# Side-chain changes in a minibinder against platelet-activating factor acetylhydrolase IB subunit alpha2

The site on platelet-activating factor acetylhydrolase IB subunit alpha2 posed a problem of mixed chemistry. Aromatic and aliphatic side chains lay among charged and polar groups, many on loops, so a binder had to cover nonpolar surface without leaving buried polar atoms unpaired.

Target sequence: MSHGDSNPAAVPHAADDIQGDDRWMSQHNRFVSDCKDKEPDVLFVGDSMVQLLQQYEIWRELFSPLHALNFWIGGDTTGHVLWRLKNGELENIKPKVIVVWVGTNNYGNTAEEVAGGIEAIVRLINTQQPQAKVIVLGLLPRGEKPNPLRQKNAKVNHLLKASLPKLPNVQLLDVDAGFVHSDGTISYHDMFDFLHLTGGAYAKICKPLHELIMQLLEETPEEKRAALA

Starting 91-residue minibinder: QESIANALKKMSDEQLEKLMQILAEIQENHSGFDPEQIEELMEHLENGDFDGLFFAFVRMADEYGEEYDEDDEELKELNRIMAKIFNQRYI

Modelled complex:
């Protein structure tokens, strides 16, 4: 047991090619290619939680007008996102805001390890994209009924709430719109498989997220102007 | 730790048969759903195309969550079965 020596959730890892068709690496390479051809103001990076967001109308309404790109790969862990960002998905672009949503798929990690993995992602972004403001989205409860993953995800959020203020240019946004009801259940009207959100549930999350993104986009030009003066 | 993708490769023949039966019953008995959407789900299941199944189910679930106004234990059971399938892959 290695306390403080290393954190497996903070070690960059490319995904294994389990299916034999190179789909993970091909998706990554497409995002690297997008970095050469596009100039996003807003970048999303994460797993299926940001993937599915892009499938709903609300993405076209709120985030497409901001020139947002979405670097999602379903199933990704913190180590996978670290690897992708270290290996080309931050090259040639200068986004003003980067939204990070990852950690619910870290089944083999403790809450402390997951929080550390997310912090490592933030530090990588601070180093490679010092101009970017980072929004870390909190992890959501999951499962139809009470289960240990809910406590784990809540603890990750608790740890991040204490640690992220110590890092530059980052804040945590809590996106739990009260999905766990008083009887302990999550409704399929909010999460159709008790993990992935419906369009109506995304609308509850995206309104405060969009407001924060707009605030951060407005703050950036004044700081650069003052520096030049 | 064995790969999650290897666990997802194999839905048991019994699980597949039960799911196909539930879909067929919904198609036959539930006039509020588009029969072509149910058929699409069944085709993805028969082909083992879990990505196609996921997105077809997302679209169908979003529609019946909006237009569906009756308590339906069969749909709840469908969602629980789909959760087992998707949570092994997309959790």
């Amino acid at each position: 047991m290695s306390h403080g020596d290393s954190n497996p959730a903070a070690v960059p890892h490319a995904a294994d090619d389990i299916q034999g068709d190179d789909r993970w690496m091909s998706q990554h390479n497409r995002f690297v290619s997008d970095c050469k051809d596009k100039e996003p103001d807003v970048l999303f990076v994460g797993d299926s939680m940001v993937q599915l967001l892009q499938q709903y109308e609300i993405w076209r309404e709120l985030f497409s007008p901001l020139h947002a790109l979405n670097f999602w790969i379903g199933g990704d862990t913190t180590g996978h996102v670290l690897w992708r960002l270290k290996n080309g998905e931050l090259e040639n672009i200068k986004p003003k805001v980067i939204v990070v949503w990852v950690g619910t798929n870290n089944y083999g990690n403790t809450a402390e390890e997951v929080a550390g993995g997310i912090e490592a992602i933030v530090r990588l972004i601070n180093t490679q994209q010092p101009q970017a403001k980072v929004i870390v989205l909190g992890l959501l409860p999951r499962g139809e009924k009470p289960n240990p993953l809910r406590q784990k995800n809540a603890k990750v959020n608790h740890l991040l709430k204490a640690s992220l203020p110590k890092l530059p240019n980052v804040q945590l946004l809590d996106v739990d719109a009260g999905f766990v009801h008083s009887d302990g259940t999550i409704s399929y009207h909010d999460m159709f498989d008790f993990l992935h959100l419906t369009g109506g549930a995304y609308a509850k999350i995206c309104k405060p997220l969009h407001e924060l993104i707009m605030q951060l986009l407005e703050e950036t030009p004044e700081e650069k102007r003052a520096a030049l003066a | 730790q064995e790969s999650i993708a290897n666990a997802l490769k194999k839905m048991s023949d019994e699980q597949l048969e039960k799911l196909m039966q539930i879909l067929a019953e919904i198609q036959e008995n539930h006039s509020g759903f588009d029969p072509e959407q149910i058929e699409e789900l069944m085709e993805h299941l028969e082909n083992g195309d879990f990505d196609g199944l996921f997105f077809a189910f997302v679209r169908m679930a979003d529609e019946y969550g909006e237009e569906y106004d009756e308590d339906d234990e069969e749909l709840k059971e469908l969602n629980r079965i789909m959760a087992k399938i998707f949570n092994q892959r997309y959790i």

All structures and binding effects were predicted by computation, and none was measured.

In the starting model, the binder met the target mainly through its third and fourth helices. Each variant was compared with its parent, the best design at that point.

(1) Y68H was predicted to bind more weakly than the parent. Binder Y68 sat in a loop and only grazed target Y188. Histidine offered a smaller, more polar ring, but the variant could not be placed reliably on the target, and so light an original contact did not explain the loss. The change was dropped.

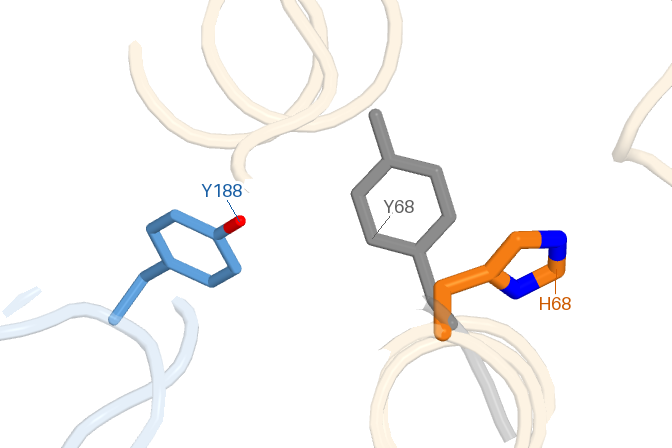
Y68H beside target Y188, with the old side chain in gray, the new one in orange and the target in blue. Only one of the repeated predictions is pictured each time, with dashes for its possible hydrogen bonds; the text counts only contacts that most of the models share.

(2) F54Y produced a large predicted loss. Binder F54, in helix 3, had rested against target L52, F192 and H196, whereas the variant had no dependable bound arrangement. Tyrosine adds only a hydroxyl, which suggested that this largely nonpolar spot lacked either room for the group or a hydrogen-bond partner for it. F54 was retained.

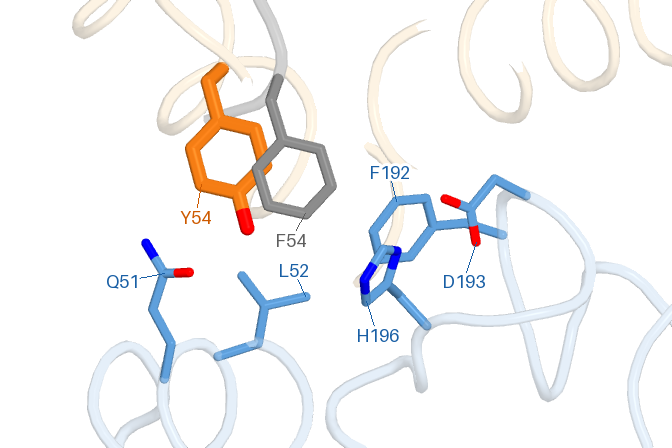
F54Y among target Q51, L52, F192, D193 and H196.

(3) With F57I, the modelled interface deteriorated sharply. The ring of binder F57, one turn further along helix 3, had lain against target F192. Isoleucine's contacts could not be established, but a shorter, branched side chain may have been unable to replace that ring-to-ring contact despite being hydrophobic. The parent was kept.

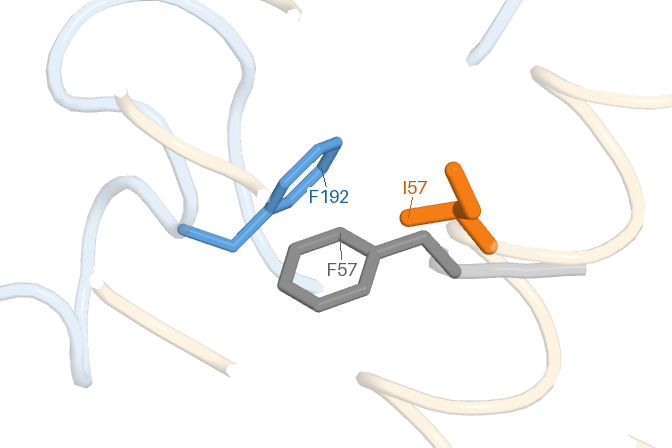
F57I next to target F192.

(4) N6R, A61E and A83Y together made binding much less likely, by the model. Binder N6, in a loop, had brushed target I18, while A61 in helix 3 met target F192 and A83 in helix 4 met target D193. No reliable complex emerged. A carboxylate beside an aromatic ring, or a bulky tyrosine in an alanine's space, could each have been costly, but their effects were not separated. None of the changes was kept.

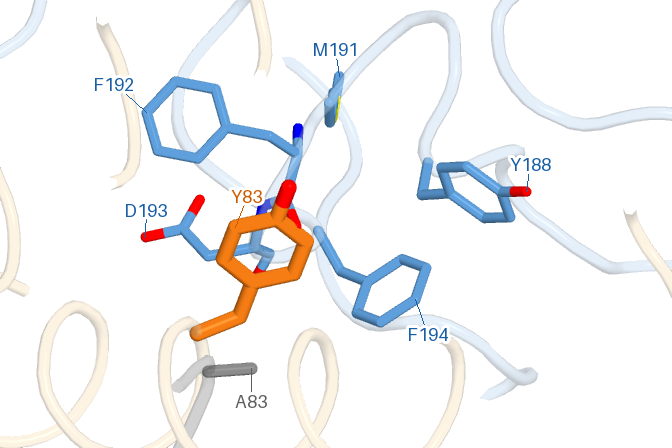
A83Y, overlaid on the parent's pose, with target Y188, F192, D193 and F194.

(5) The combination of A5M, F86W and N87L gave a predicted loss. Binder A5 in a loop and F86 in helix 4 had made only glancing contact with target Q19 and D193, respectively. Binder N87, in the loop beyond helix 4, had hydrogen-bonded to the backbone of target D193. A leucine side chain cannot form that bond, which offered one possible cause, although the variant's position was uncertain and the other changes also added bulk. The variant was discarded.

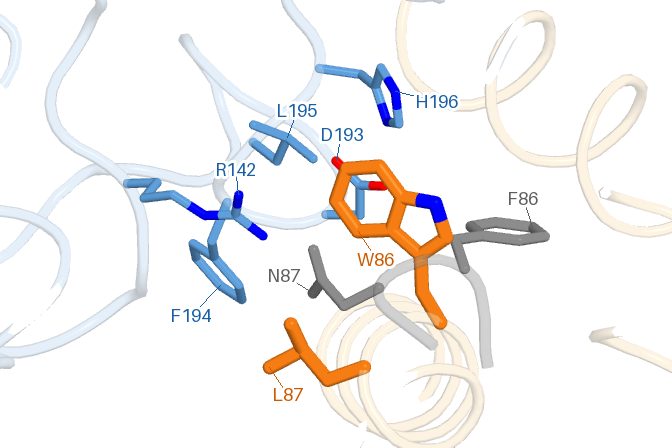
F86W and N87L, superimposed on the parent's pose, near target R142, D193, F194, L195 and H196.

(6) A variant carrying F57L, G65Q and Y90R was predicted to bind far more weakly. In the parent, F57 had contacted target F192, loop residue G65 had skimmed target H189, and loop residue Y90 had no consistent partner. The new contacts were unresolved. Removal of the F57 ring fitted the result for F57I, though losing a flexible glycine or adding a charge might also have mattered. The parent remained in place.

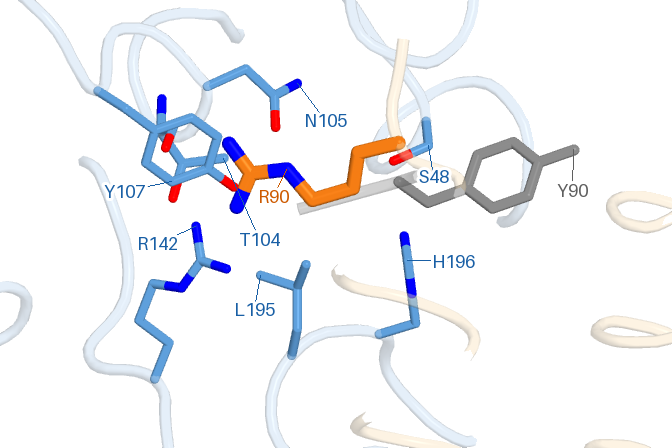
Y90R, laid onto the parent's pose, with target residues including N105, Y107, R142 and L195.

(7) A large predicted loss followed A5L, F86K and I91V. Binder A5 and F86 had lain just within reach of target Q19 and D193, respectively, and the binder's terminal I91 had made no lasting contact. The model found no convincing placement for the variant, and these sparse contacts did not account for the size of the effect. All three changes were dropped.

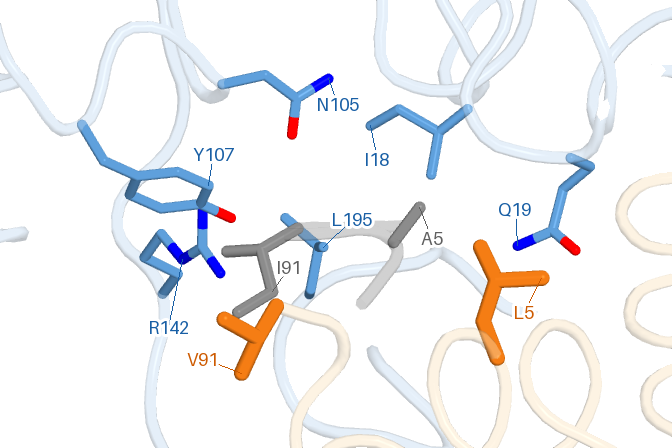
I91V and A5L with target I18, Q19, N105, Y107, R142 and L195.

(8) F54D, V58I and D62Y made the modelled interface deteriorate greatly. All lay on the contacting face of binder helix 3, where F54 had met target L52, F192 and H196, V58 had met target L52, Y56 and F192, and D62 had met target Y56. Replacing the F54 ring with a short, charged side chain in nonpolar surroundings was a plausible cause. However, the bound geometry was uncertain and no change could be judged alone. None was carried forward.

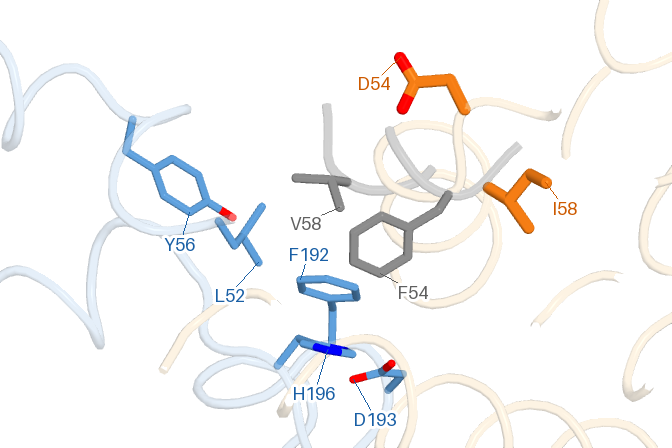
V58I and F54D, overlaid on the parent's pose, among target L52, Y56, F192, D193 and H196.

(9) By the model, the variant with F57Q, G65H and R89K was much less likely to bind. It put a polar amide where binder F57 had met target F192, and a ring where binder G65 had lightly touched target H189. Binder R89, in the terminal loop, had no regular partner. No trustworthy complex was obtained, so loss of the F57 ring was again a reasonable but unisolated explanation. The parent was retained.

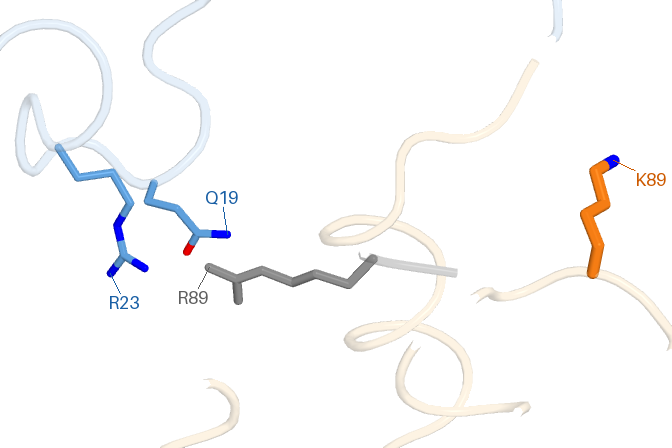
R89K, superimposed on the parent's pose, with target Q19 and R23.

(10) V58M was predicted to bind much more tightly. In helix 3, methionine kept the valine's contacts with target L52, Y56 and F192 and also reached target Q55. Its longer, flexible, unbranched side chain probably filled this mostly nonpolar space more completely. Nearby, binder F55 gave up target Q55 and gained target L52. Hydrogen bonds also appeared from the backbone of binder Y68 to target H189, and from binder E70 to target S187, suggesting that the benefit extended into the adjoining loop. This variant became the parent.

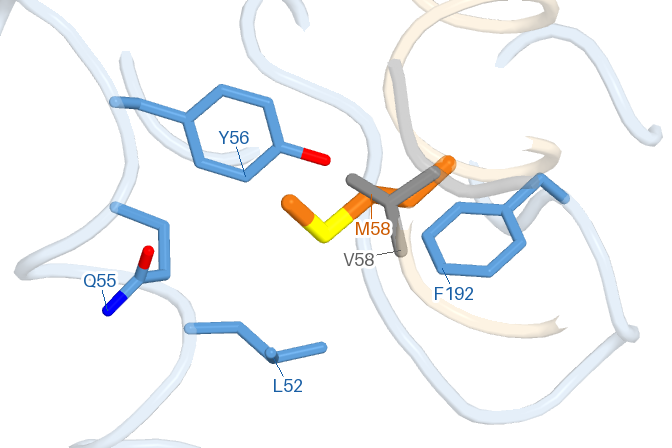
V58M among target L52, Q55, Y56 and F192.

(11) K76F led to a predicted loss against the new parent. In binder helix 4, phenylalanine lay against target Y188 as lysine had, but the binder shifted. The hydrogen bond from binder E70 to target S187 disappeared, as did the contact between binder A83 and target F194. Accommodating the rigid ring appeared to cost interactions elsewhere, and the change was not kept.

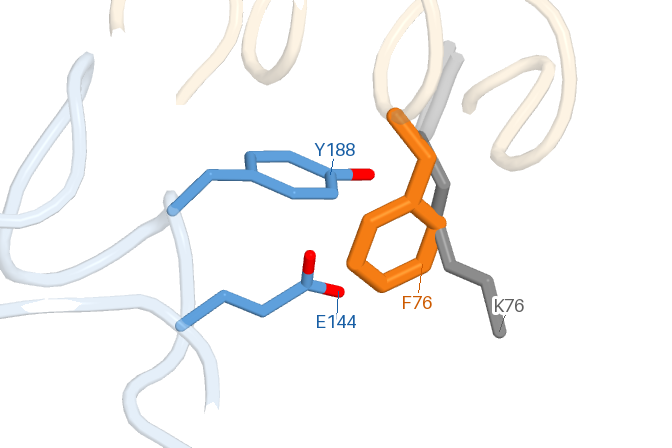
K76F with target E144 and Y188.

(12) The modelled interface deteriorated severely with F54Q, F57Y and E70D. Both helix 3 phenylalanines that had met target F192 were replaced by more polar residues. Binder E70, which had hydrogen-bonded to target S187 and rested against target H189, kept its charge but lost a methylene group of reach. Any of these could have contributed, and the variant had no clear binding position from which to distinguish them. It was set aside.

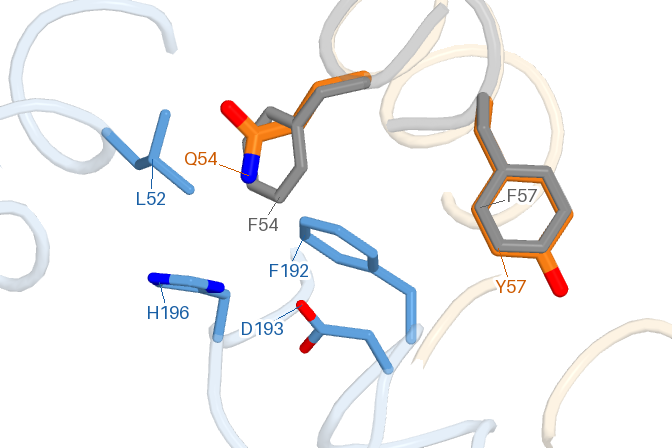
F54Q and F57Y near target L52, F192, D193 and H196.

(13) L75N alone made binding far less likely, by the model. Binder L75, in helix 4, had lain against target Y188, while the asparagine's contacts could not be assigned. Asparagine is similar in size but polar, so the result suggested a need for hydrophobic surface there, either to cover the tyrosine or to support the binder's own helix. L75 was retained.

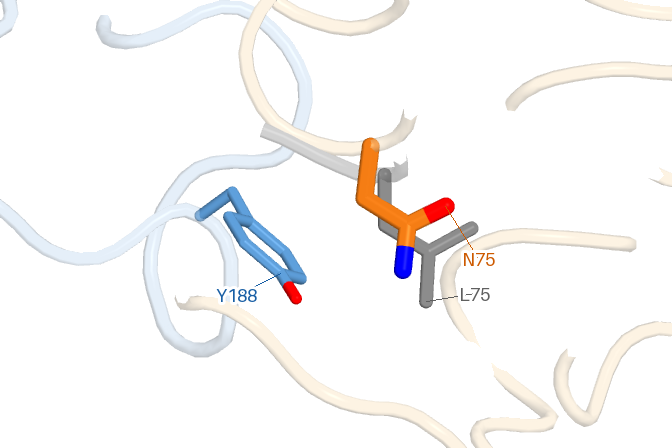
L75N, laid onto the parent's pose, beside target Y188.

(14) S3Y, N6S and A83G were together predicted to weaken binding greatly. In the binder's N-terminal loop, S3 had hydrogen-bonded to target R23 and, through its backbone, to target Q51, while N6 had only skirted target residues including Q19 and W24. Binder A83 had sat against target D193 and F194. The variant could not be positioned with confidence. Tyrosine might have crowded the serine's site, and glycine might have reduced packing or loosened helix 4. The changes were dropped.

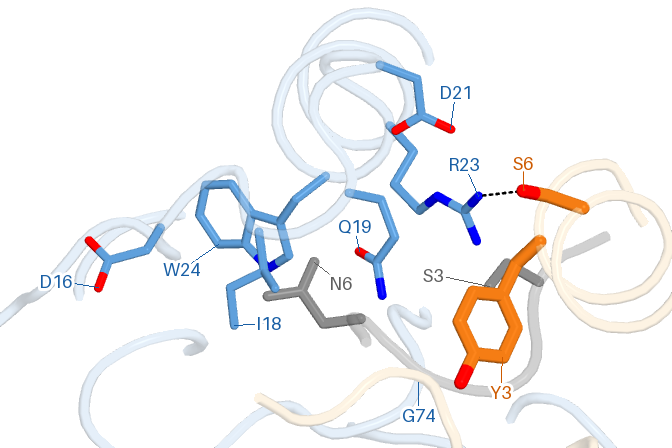
S3Y and N6S with target residues including Q19, R23, W24 and G74.

(15) I4M left predicted binding essentially unchanged. Binder I4, in the N-terminal loop, had contacted target L52, whereas methionine found no persistent partner. That contact therefore seemed dispensable, perhaps because helix 3 also covered target L52. The parent was kept.

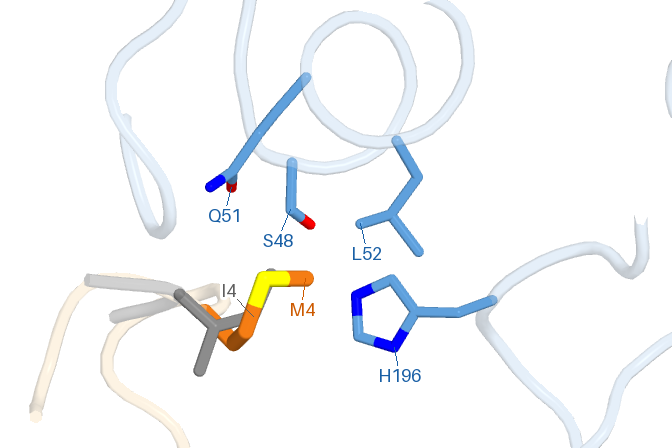
I4M with target S48, Q51, L52 and H196.

(16) N6I, K76I and N79H together gave a predicted gain. Binder I6 had no stable target contact in place of the asparagine's faint ones, and I76 stayed against target Y188. Also in helix 4, H79 preserved the asparagine's contacts with target Y188 and F194 and its hydrogen bond to the backbone of target F192, while adding packing against F192. A ring that can hydrogen-bond may have suited these aromatic surroundings, but no change could be credited alone. Elsewhere, binder E66 and E70 gained packing against target H189 and S187, respectively, although E66 also approached the like charge of target D190. Binder A61 lost contact with target F192, and hydrogen bonds were lost from binder D62 to the target G199 backbone and from the binder G65 backbone to target H189. All three changes were carried forward.

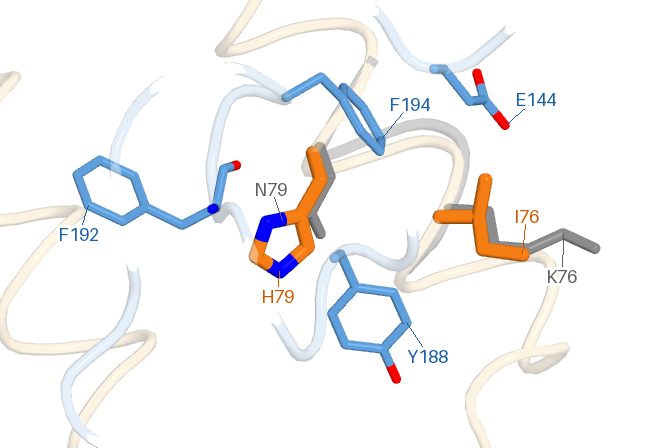
N79H and K76I with target E144, Y188, F192 and F194.

The best design overall combined N6I, V58M, K76I and N79H. Its interface was modelled with confidence, and it was predicted to bind much more tightly than the starting design.

Final sequence: QESIAIALKKMSDEQLEKLMQILAEIQENHSGFDPEQIEELMEHLENGDFDGLFFAFMRMADEYGEEYDEDDEELIELHRIMAKIFNQRYI

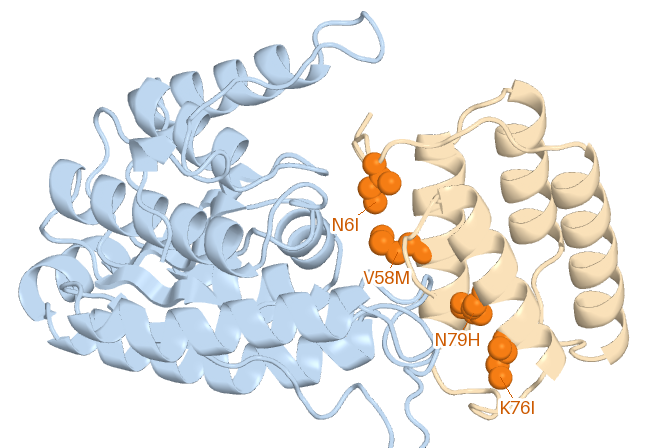
The final complex, with the target in pale blue, the binder in pale orange and side chains that differ from the start as orange spheres.

The predictions favored a hydrophobic face on binder helix 3 covering target L52, Y56 and F192. Phenylalanine was preferred at binder positions 54 and 57, and the longer, flexible methionine at 58 gave the largest predicted gain. On helix 4, the preferred arrangement set aliphatic L75 and I76 against target Y188, a hydrogen-bonding H79 among target Y188, F192 and F194, and a small A83 against target D193 and F194. Of these helix 4 choices, only L75 was supported by a change made alone.

Polar contacts bordered this core in the final model, including salt bridges from binder D51 to target R23 and from binder R80 to target E144, and the hydrogen bond from binder E70 to target S187, although none was tested separately. The predictions argued against added polarity at binder positions 54 and 75, loss of the ring at 57, histidine at 68 and phenylalanine at 76. Overall, they favored keeping the existing aromatic contacts and filling the space beside them without displacing the binder.